# Antibody variants against ribosomal protein L33-B

A lone tryptophan sits on a strand of the putative 60S ribosomal protein L33-B from Agaricomycotina, in a site that mixes hydrophobic side chains with lysines and arginines. The binder here is an antibody Fv.

Target sequence: MASRLYIKGRILGHKRGKRNSRPNQSLLQIEGVDNKEAAGHYLGKRVAYVYKAKREINGSRVRVIWGRISRSHGNSGAVKSKFRTNLPAKTFGASCRIMLFPSNI

Starting Fv: VH: EVQLVQSGAEVKKPGESLKISCKGSGYSFTFLNIGWVRQMPGKGLEWMGIIFIDFGENRYSPSFQGQVTISADKSITTAYLQWSSLKASDTAMYYCAREIILSTADAYDLWGQGTLVTVSS VL: DIVMTQTPLSSPVTLGQPASISCRSSQSLLDSFGDNYLSWLQQRPGQPPRLLIYEASNRDSGVPDRFSGSGAGTDFTLKISRVEAEDVGVYYCMQTRHDPLTFGGGTKVEIK

The predicted pose of the binder on its target:
């Protein structure tokens, strides 16, 4: 929705770096974004993968893996992102949330 | 255990101001989004608005825009709902609820106990 | 605003028998990725609402497996396979796809 503080993305795939110690890059599709120019609006935006774990840590089952959109990918609106820790392989096809703030405007 | 604890019941007169609170207990809140829901006596639920405590951003239902103020104090993980001038029609139960933004869904997964506000002339 | 229509308004049920609650939205609750923004809430007498089902079909933690949700788009169903005494209360559907967020009118489940 236009008034929301975030927009949905879908994890299209994961790419390892040349070395195992490198953070995963994740390819994302952004809802409603179908071209390279539109994708450019989201460069530098924070991305969160939010889930509930089975176990509580510090009283909470909610976990977040943060990342950022690093660059556009191709001409169809996909973007690459880097997450602070590697996303589990099971997140292929899963949704994430892209923060629309702080606003460019 | 994570809980939302609301301030106690209020009995007020029309024209008085009021600020009720919703405090999150627990050590780790991520994406702390607190929505406010009204339930008029004998009626269903109405969404009033939401505040994203971590970011200080709020949004209101059009029906409540300008009627109430939603605010927060991040340092004590507390959200507030405030009226500058109460009306008899504000008599209702008010709930706060945590919006959790899971990877695939938005859900209100944790609810406060409610604050009954009675406004009588 | 999105209108959420629940049927029935009241569902008296014999203990141990199934109950079924319908929720229909005036617009699709699907996003472009195929996810449904529909939750089911239970409100027991004198208590706050409690989340039962999110994303149309996913049970929240601690919700008994006798509760199940189904449906997509505009038509959704909550089923209780075997109603227990503790299931008495009002059940609401809630949509989170379109602003403002809206609830169904509620369905009262009671033991007859």
């Amino acid at each position: 929705m236009a008034s929301r503080l975030y927009i949905k993305g879908r994890i299209l795939g994961h790419k390892r770096g040349k070395r195992n110690s490198r953070p995963n890059q994740s390819l994302l599709q952004i809802e409603g974004v179908d071209n390279k120019e539109a994708a450019g609006h989201y460069l530098g935006k924070r991305v969160a993968y939010v889930y509930k774990a089975k176990r509580e840590i510090n009283g909470s089952r909610v976990r977040v893996i943060w990342g950022r959109i690093s660059r556009s990918h191709g001409n169809s609106g996909a973007v690459k992102s880097k997450f602070r820790t590697n996303l589990p392989a099971k997140t292929f096809g899963a949704s994430c949330r892209i923060m629309l703030f702080p606003s460019n405007i | 255990e994570v809980q939302l604890v609301q301030s106690g019941a209020e009995v007020k007169k029309p024209g008085e101001s009021l600020k009720i609170s919703c405090k999150g207990s627990g050590y780790s809140f991520t994406f702390l989004n607190i929505g406010w829901v009204r339930q008029m006596p004998g009626k269903g639920l109405e969404w009033m608005g939401i505040i994203f405590i971590d970011f200080g951003e709020n949004r209101y239902s059009p029906s409540f825009q300008g009627q109430v103020t939603i605010s927060a104090d991040k340092s004590i993980t507390t959200a507030y709902l405030q009226w500058s001038s109460l009306k008899a029609s504000d008599t209702a139960m008010y709930y706060c609820a945590r919006e959790i933004i899971l990877s695939t869904a938005d859900a209100y997964d944790l609810w406060g106990q409610g604050t009954l506000v009675t406004v009588s002339s | 605003d999105i209108v959420m229509t629940q049927t029935p308004l009241s569902s008296p049920v014999t203990l141990g028998q199934p109950a079924s609650i319908s929720c229909r939205s005036s617009q699709s609750l699907l996003d472009s990725f195929g996810d449904n923004y529909l939750s089911w809430l239970q409100q027991r007498p004198g208590q706050p609402p409690r989340l039962l089902i999110y994303e149309a079909s996913n049970r929240d933690s601690g919700v008994p497996d006798r509760f199940s949700g189904s449906g997509a788009g505009t038509d959704f169903t909550l089923k209780i396979s075997r109603v227990e005494a503790e299931d008495v209360g009002v059940y609401y559907c809630m949509q989170t796809r379109h602003d403002p967020l809206t609830f169904g009118g509620g369905t009262k489940v009671e033991i007859k």

Structures and outcomes are all computed rather than measured, with each gain or loss reflecting how a structure predictor rates the interface. Numbering runs sequentially along each chain and follows no antibody scheme.

## 1. Heavy-chain 52 and 103

Heavy-chain Phe52Glu with Ser103Asp gives a large predicted loss against the start. Heavy-chain Phe52 originally rests on target Leu5 and Tyr6, while Ser103 only grazes the site. The variant cannot be placed reliably, but putting a charge against hydrophobic surface is plausibly costly.

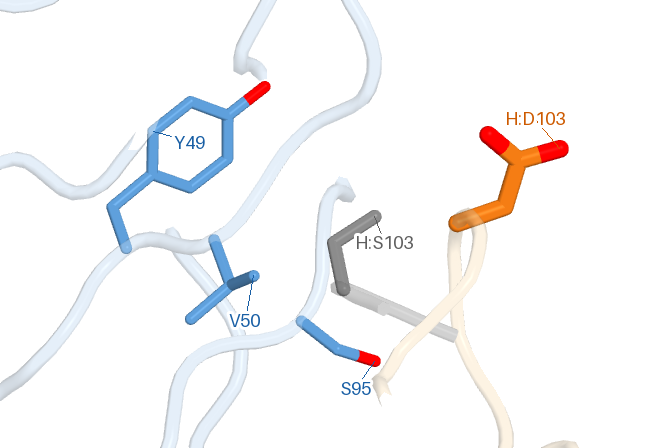
Heavy-chain Ser103Asp, old side chain in gray and new in orange, with target Tyr49, Val50 and Ser95 in blue. Dashes in these pictures mark polar contacts in a single prediction; the text goes by what most predictions agree on, which may be fewer bonds.

## 2. Light-chain 96 and 97

Light-chain Thr96Ala plus Arg97Tyr also brings a large predicted loss, with no dependable pose. The threonine's backbone originally hydrogen-bonds to target Arg4, and the binder's arginine pairs with target Glu31. Tyrosine cannot form that salt bridge, which may contribute.

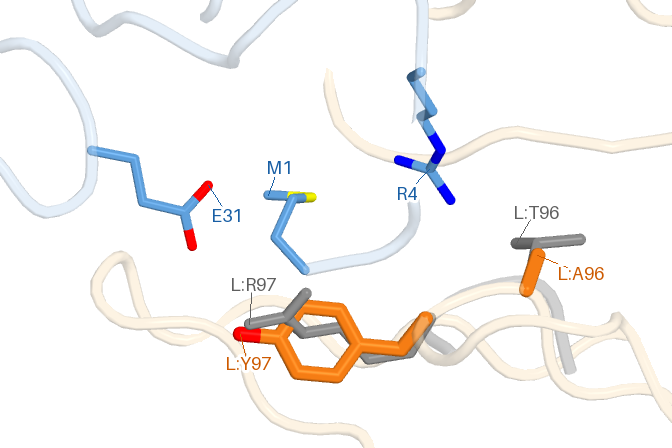
Light-chain Thr96Ala and Arg97Tyr with target Met1, Arg4 and Glu31.

## 3. Heavy-chain 52 and 102

With heavy-chain Phe52Asp and Leu102Pro, the predicted loss is large and the pose uncertain. The leucine originally touches target Lys52 and hydrogen-bonds through its backbone to target Arg97. Proline could distort that backbone, while aspartate removes the ring lying on target Leu5 and Tyr6.

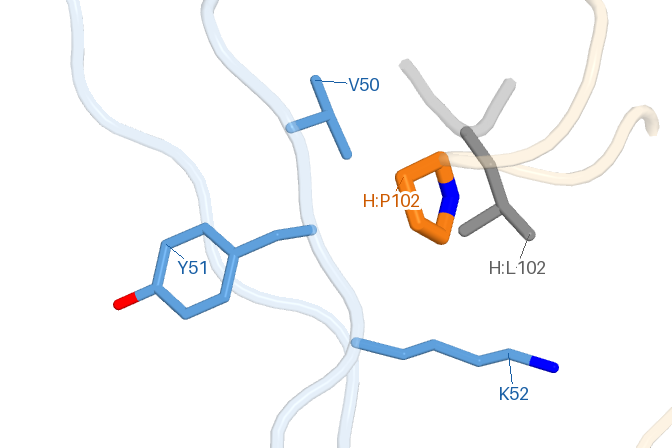
Heavy-chain Leu102Pro with target Val50, Tyr51 and Lys52.

## 4. Light-chain 32 and 33

Light-chain Ser32Arg and Phe33Val produce a steep predicted loss. The serine hardly reaches target Glu31, but the phenylalanine spreads across target Lys8, Gly9, Arg10, Gln29 and Glu31. Valine probably cannot cover that patch, though no trustworthy pose shows what happens.

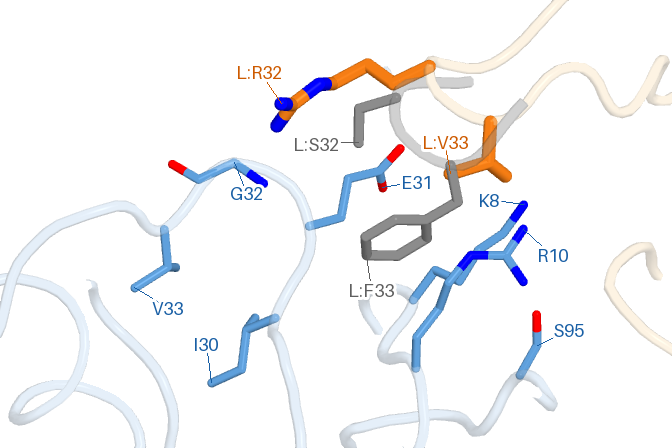
Light-chain Ser32Arg and Phe33Val with target Lys8, Arg10 and Glu31.

## 5. Heavy-chain 31 and 105

Heavy-chain Phe31Leu with Ala105Gly leaves predicted binding about level. Leucine keeps the contacts with target Trp66 and Met99 but gives up target Val50, which heavy-chain Leu102 picks up, perhaps compensating. Glycine, like alanine, only brushes target Arg97. The start remains the best design so far.

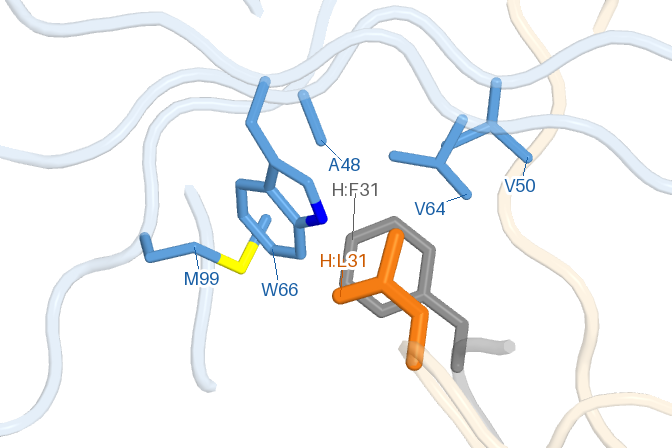
Heavy-chain Phe31Leu with target Val50, Trp66 and Met99.

## 6. Heavy-chain 55 and 106

Heavy-chain Phe55Val and Asp106Arg give a predicted loss and an unsettled pose. The phenylalanine originally meets target Phe101, and the aspartate forms salt bridges with target Arg4 and Arg97. Reversing that charge likely brings repulsion, and valine offers less packing surface.

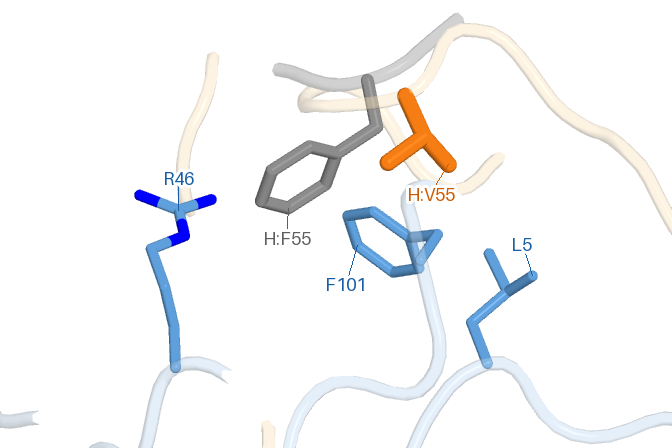
Heavy-chain Phe55Val, overlaid on the earlier pose, with target Leu5, Arg46 and Phe101.

## 7. Heavy-chain 103 and light-chain 32

Heavy-chain Ser103Lys with light-chain Ser32Asp yields a predicted gain, and both are carried forward. Neither serine makes much contact. The new aspartate lies against target Glu31 and hydrogen-bonds to the backbone of target Gly32. The lysine bonds to target Arg97 through its backbone, so the contacts show no role for its charge. Either substitution could be responsible.

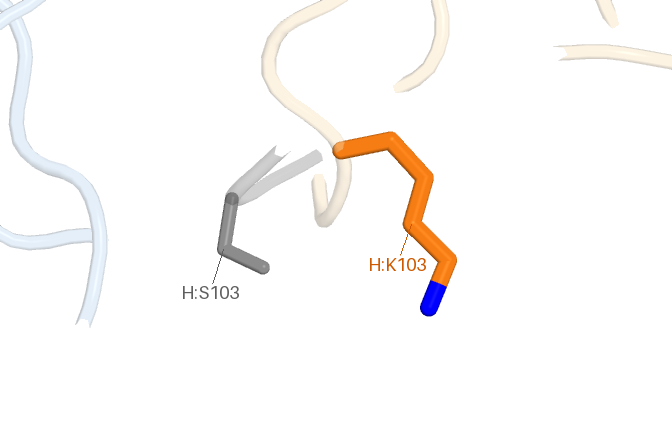
Heavy-chain Ser103Lys, with the old binder overlaid on the new pose.

## 8. Heavy-chain 57 and light-chain 35

Adding heavy-chain Glu57Ala and light-chain Asp35Arg to variant 7 causes a large predicted loss. Beforehand, the glutamate touches target Phe101 and the aspartate pairs with target Lys8 and Arg10. The new pose is unreliable, but an arginine facing those positive charges would probably be repelled.

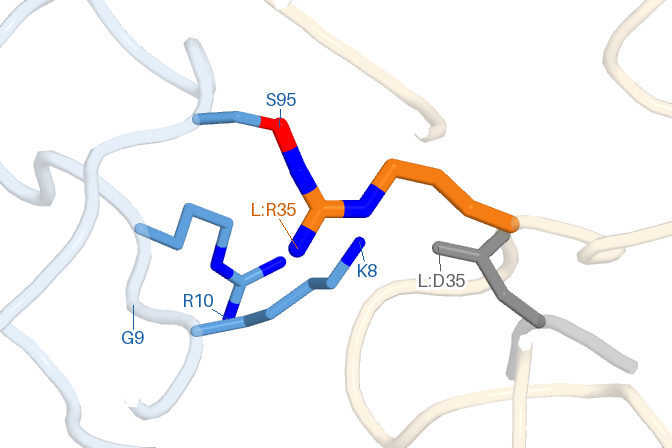
Light-chain Asp35Arg with target Lys8, Gly9 and Arg10.

## 9. Heavy-chain 31 and 102

Heavy-chain Phe31Leu with Leu102Ile shows a large predicted loss and no clear pose. In variant 7, the phenylalanine nestles among target Ala48, Val50, Val64, Trp66, Arg97 and Met99, and heavy-chain Leu102 lies on target Val50, Tyr51 and Lys52. Phe31Leu is tolerated in variant 5, which casts suspicion on isoleucine's different shape, although the background differs too.

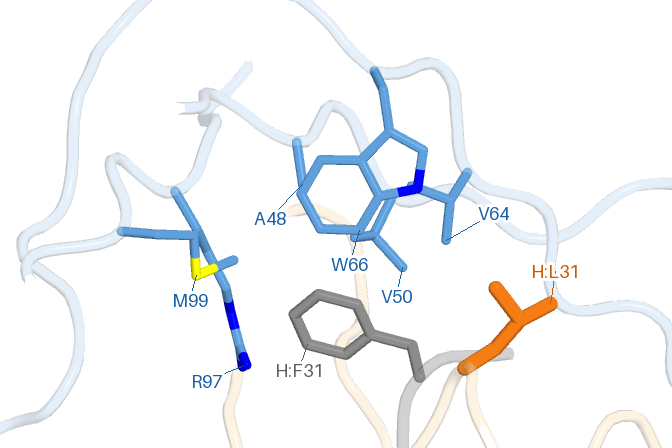
Heavy-chain Phe31Leu with target Val50, Trp66, Arg97 and Met99.

## 10. Heavy-chain 102 and 104

For heavy-chain Leu102Gly plus Thr104Asn, the predicted loss is again large, and the placement doubtful. Glycine removes the side chain covering target Val50, Tyr51 and Lys52 and may loosen the loop. Asparagine may also disturb the threonine's fit against target Lys8 and Ser95.

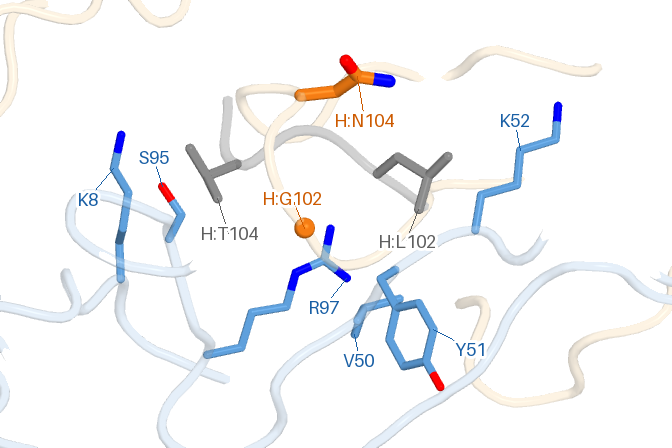
Heavy-chain Leu102Gly and Thr104Asn, overlaid on the earlier pose, with target Lys8, Val50, Lys52 and Ser95.

## 11. Heavy-chain 101 and 104

Heavy-chain Ile101Val and Thr104Asn lead to a large predicted loss. Valine packs against target Arg97, where isoleucine makes a backbone hydrogen bond, and asparagine hydrogen-bonds to target Lys8 and Ser95. These local contacts hardly explain the drop. Further away, heavy-chain Ile50 leaves target Leu5 and heavy-chain Phe52 leaves target Trp66 and Met99, which may matter more.

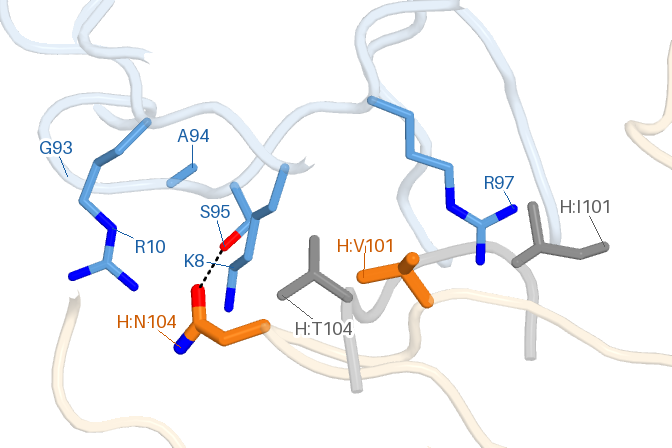
Heavy-chain Ile101Val and Thr104Asn, old binder overlaid on the new pose, with target Lys8, Ser95 and Arg97.

## 12. Heavy-chain 28 and 102

Heavy-chain Ser28Ala with Leu102Val results in a steep predicted loss, without a credible pose. The serine only skims target Ser60, so the likelier cause is valine falling short of leucine's reach across target Val50, Tyr51 and Lys52.

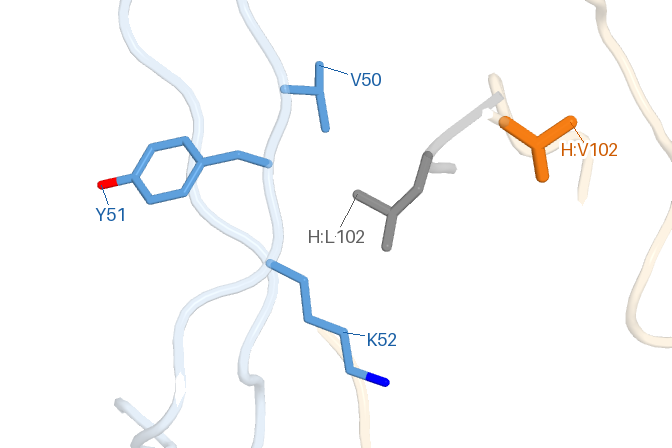
Heavy-chain Leu102Val, overlaid on the earlier pose, with target Val50, Tyr51 and Lys52.

## 13. Heavy-chain 104 and light-chain 99

Heavy-chain Thr104Tyr and light-chain Asp99Tyr give a large predicted loss. The threonine fits against target Lys8 and Ser95, and the aspartate against target Ala2 and Ser3. Bulky rings may crowd either spot, though the new geometry is too uncertain to tell.

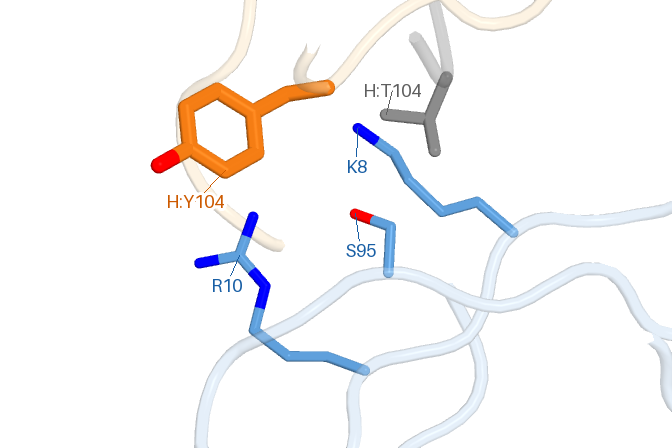
Heavy-chain Thr104Tyr, overlaid on the earlier pose, with target Lys8, Arg10 and Ser95.

## 14. Heavy-chain 31 and 59

Pairing heavy-chain Phe31Glu with Arg59Ile incurs a large predicted loss and leaves the pose unresolved. Glutamate would bring a charge into the mostly hydrophobic patch around target Trp66, probably at a desolvation cost. The arginine's contacts with target Ser3 and Leu5 are also at risk.

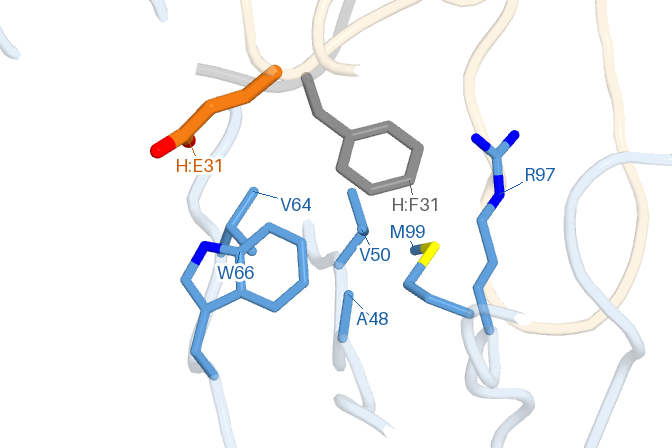
Heavy-chain Phe31Glu with target Val50, Val64, Trp66 and Met99.

## 15. Heavy-chain 52 and 103

Heavy-chain Phe52Glu with Lys103Asp brings a large predicted loss, and no reliable pose emerges. In variant 7, the phenylalanine meets target Trp66, Met99 and Phe101, and the lysine's backbone bonds to target Arg97. As in variants 1 and 3, an acid seems a poor replacement for this ring, though it is never tested alone.

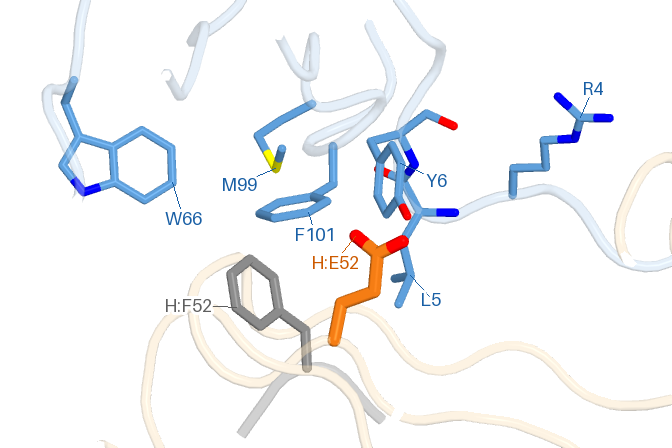
Heavy-chain Phe52Glu, overlaid on the earlier pose, with target Trp66, Met99 and Phe101.

## 16. Heavy-chain 33 and 101

Heavy-chain Asn33Phe and Ile101Leu produce a predicted gain over variant 7, making this the best design so far. Where asparagine scarcely reaches target Leu5 and Tyr6, phenylalanine packs against both and against target Met99. Leucine makes only glancing contact and lacks isoleucine's backbone bond to target Arg97. Added hydrophobic coverage is a plausible explanation, but the two substitutions are not separated.

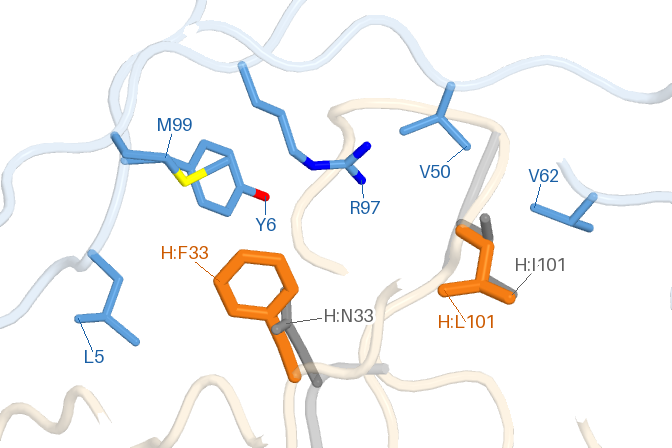
Heavy-chain Asn33Phe and Ile101Leu with target Leu5, Tyr6, Arg97 and Met99.

## 17. Light-chain 31 and 32

With light-chain Asp31Tyr and Asp32Ser, there is a predicted gain over variant 16, and both are kept. Light-chain Asp31 pairs with target Lys8 but sits near the like charge of target Glu31. Tyrosine instead packs against target Glu31 and Gly32, while serine preserves the hydrogen bond to that glycine's backbone. Relief of repulsion may outweigh losing both the Lys8 salt bridge and the one between light-chain Arg97 and target Glu31.

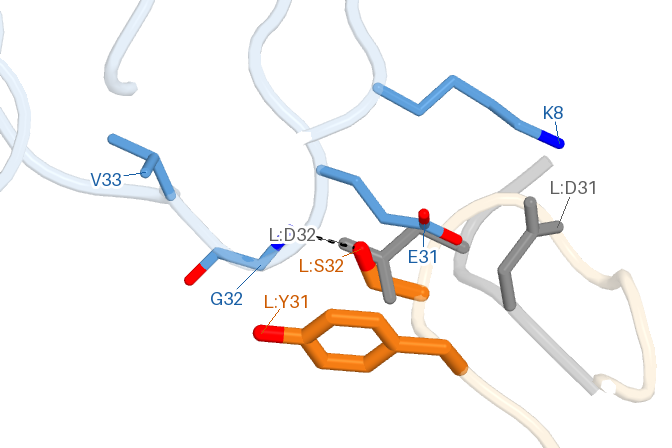
Light-chain Asp31Tyr and Asp32Ser with target Lys8, Glu31 and Gly32.

## What this target wants

Variant 17 is the best overall, with a large predicted gain over the start. It carries heavy-chain Asn33Phe, Ile101Leu and Ser103Lys plus light-chain Asp31Tyr, with light-chain position 32 back at serine.

Final Fv: VH: EVQLVQSGAEVKKPGESLKISCKGSGYSFTFLFIGWVRQMPGKGLEWMGIIFIDFGENRYSPSFQGQVTISADKSITTAYLQWSSLKASDTAMYYCAREILLKTADAYDLWGQGTLVTVSS VL: DIVMTQTPLSSPVTLGQPASISCRSSQSLLYSFGDNYLSWLQQRPGQPPRLLIYEASNRDSGVPDRFSGSGAGTDFTLKISRVEAEDVGVYYCMQTRHDPLTFGGGTKVEIK

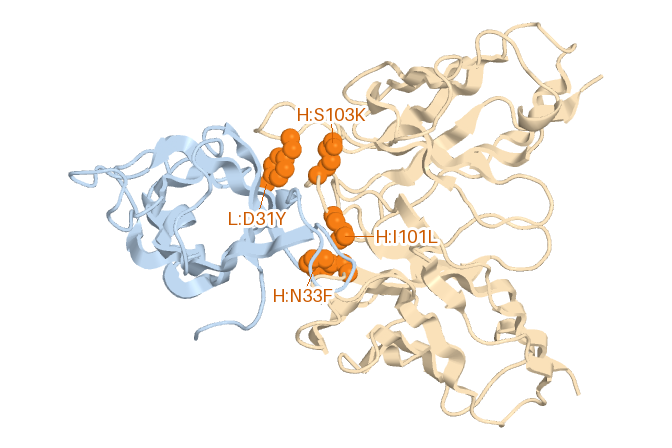
The final complex, target in pale blue and binder in pale orange, with side chains that differ from the start as orange spheres.

Because substitutions come in pairs, preferences at single positions are inferences. The predictions favor large hydrophobic side chains at heavy-chain 31, 33, 52 and 55, covering target Leu5, Tyr6, Trp66, Met99 and Phe101. In heavy-chain CDR3 they favor leucine at 102, threonine at 104 and a backbone that hydrogen-bonds to target Arg97.

They also favor acids at heavy-chain 106 and light-chain 35, facing target Arg4 and Lys8 respectively, and aromatic rings at light-chain 31 and 33 beside target Glu31. They argue against acids at heavy-chain 31 and 52, arginine in place of those two salt-bridging aspartates, and even conservative replacements of heavy-chain Leu102.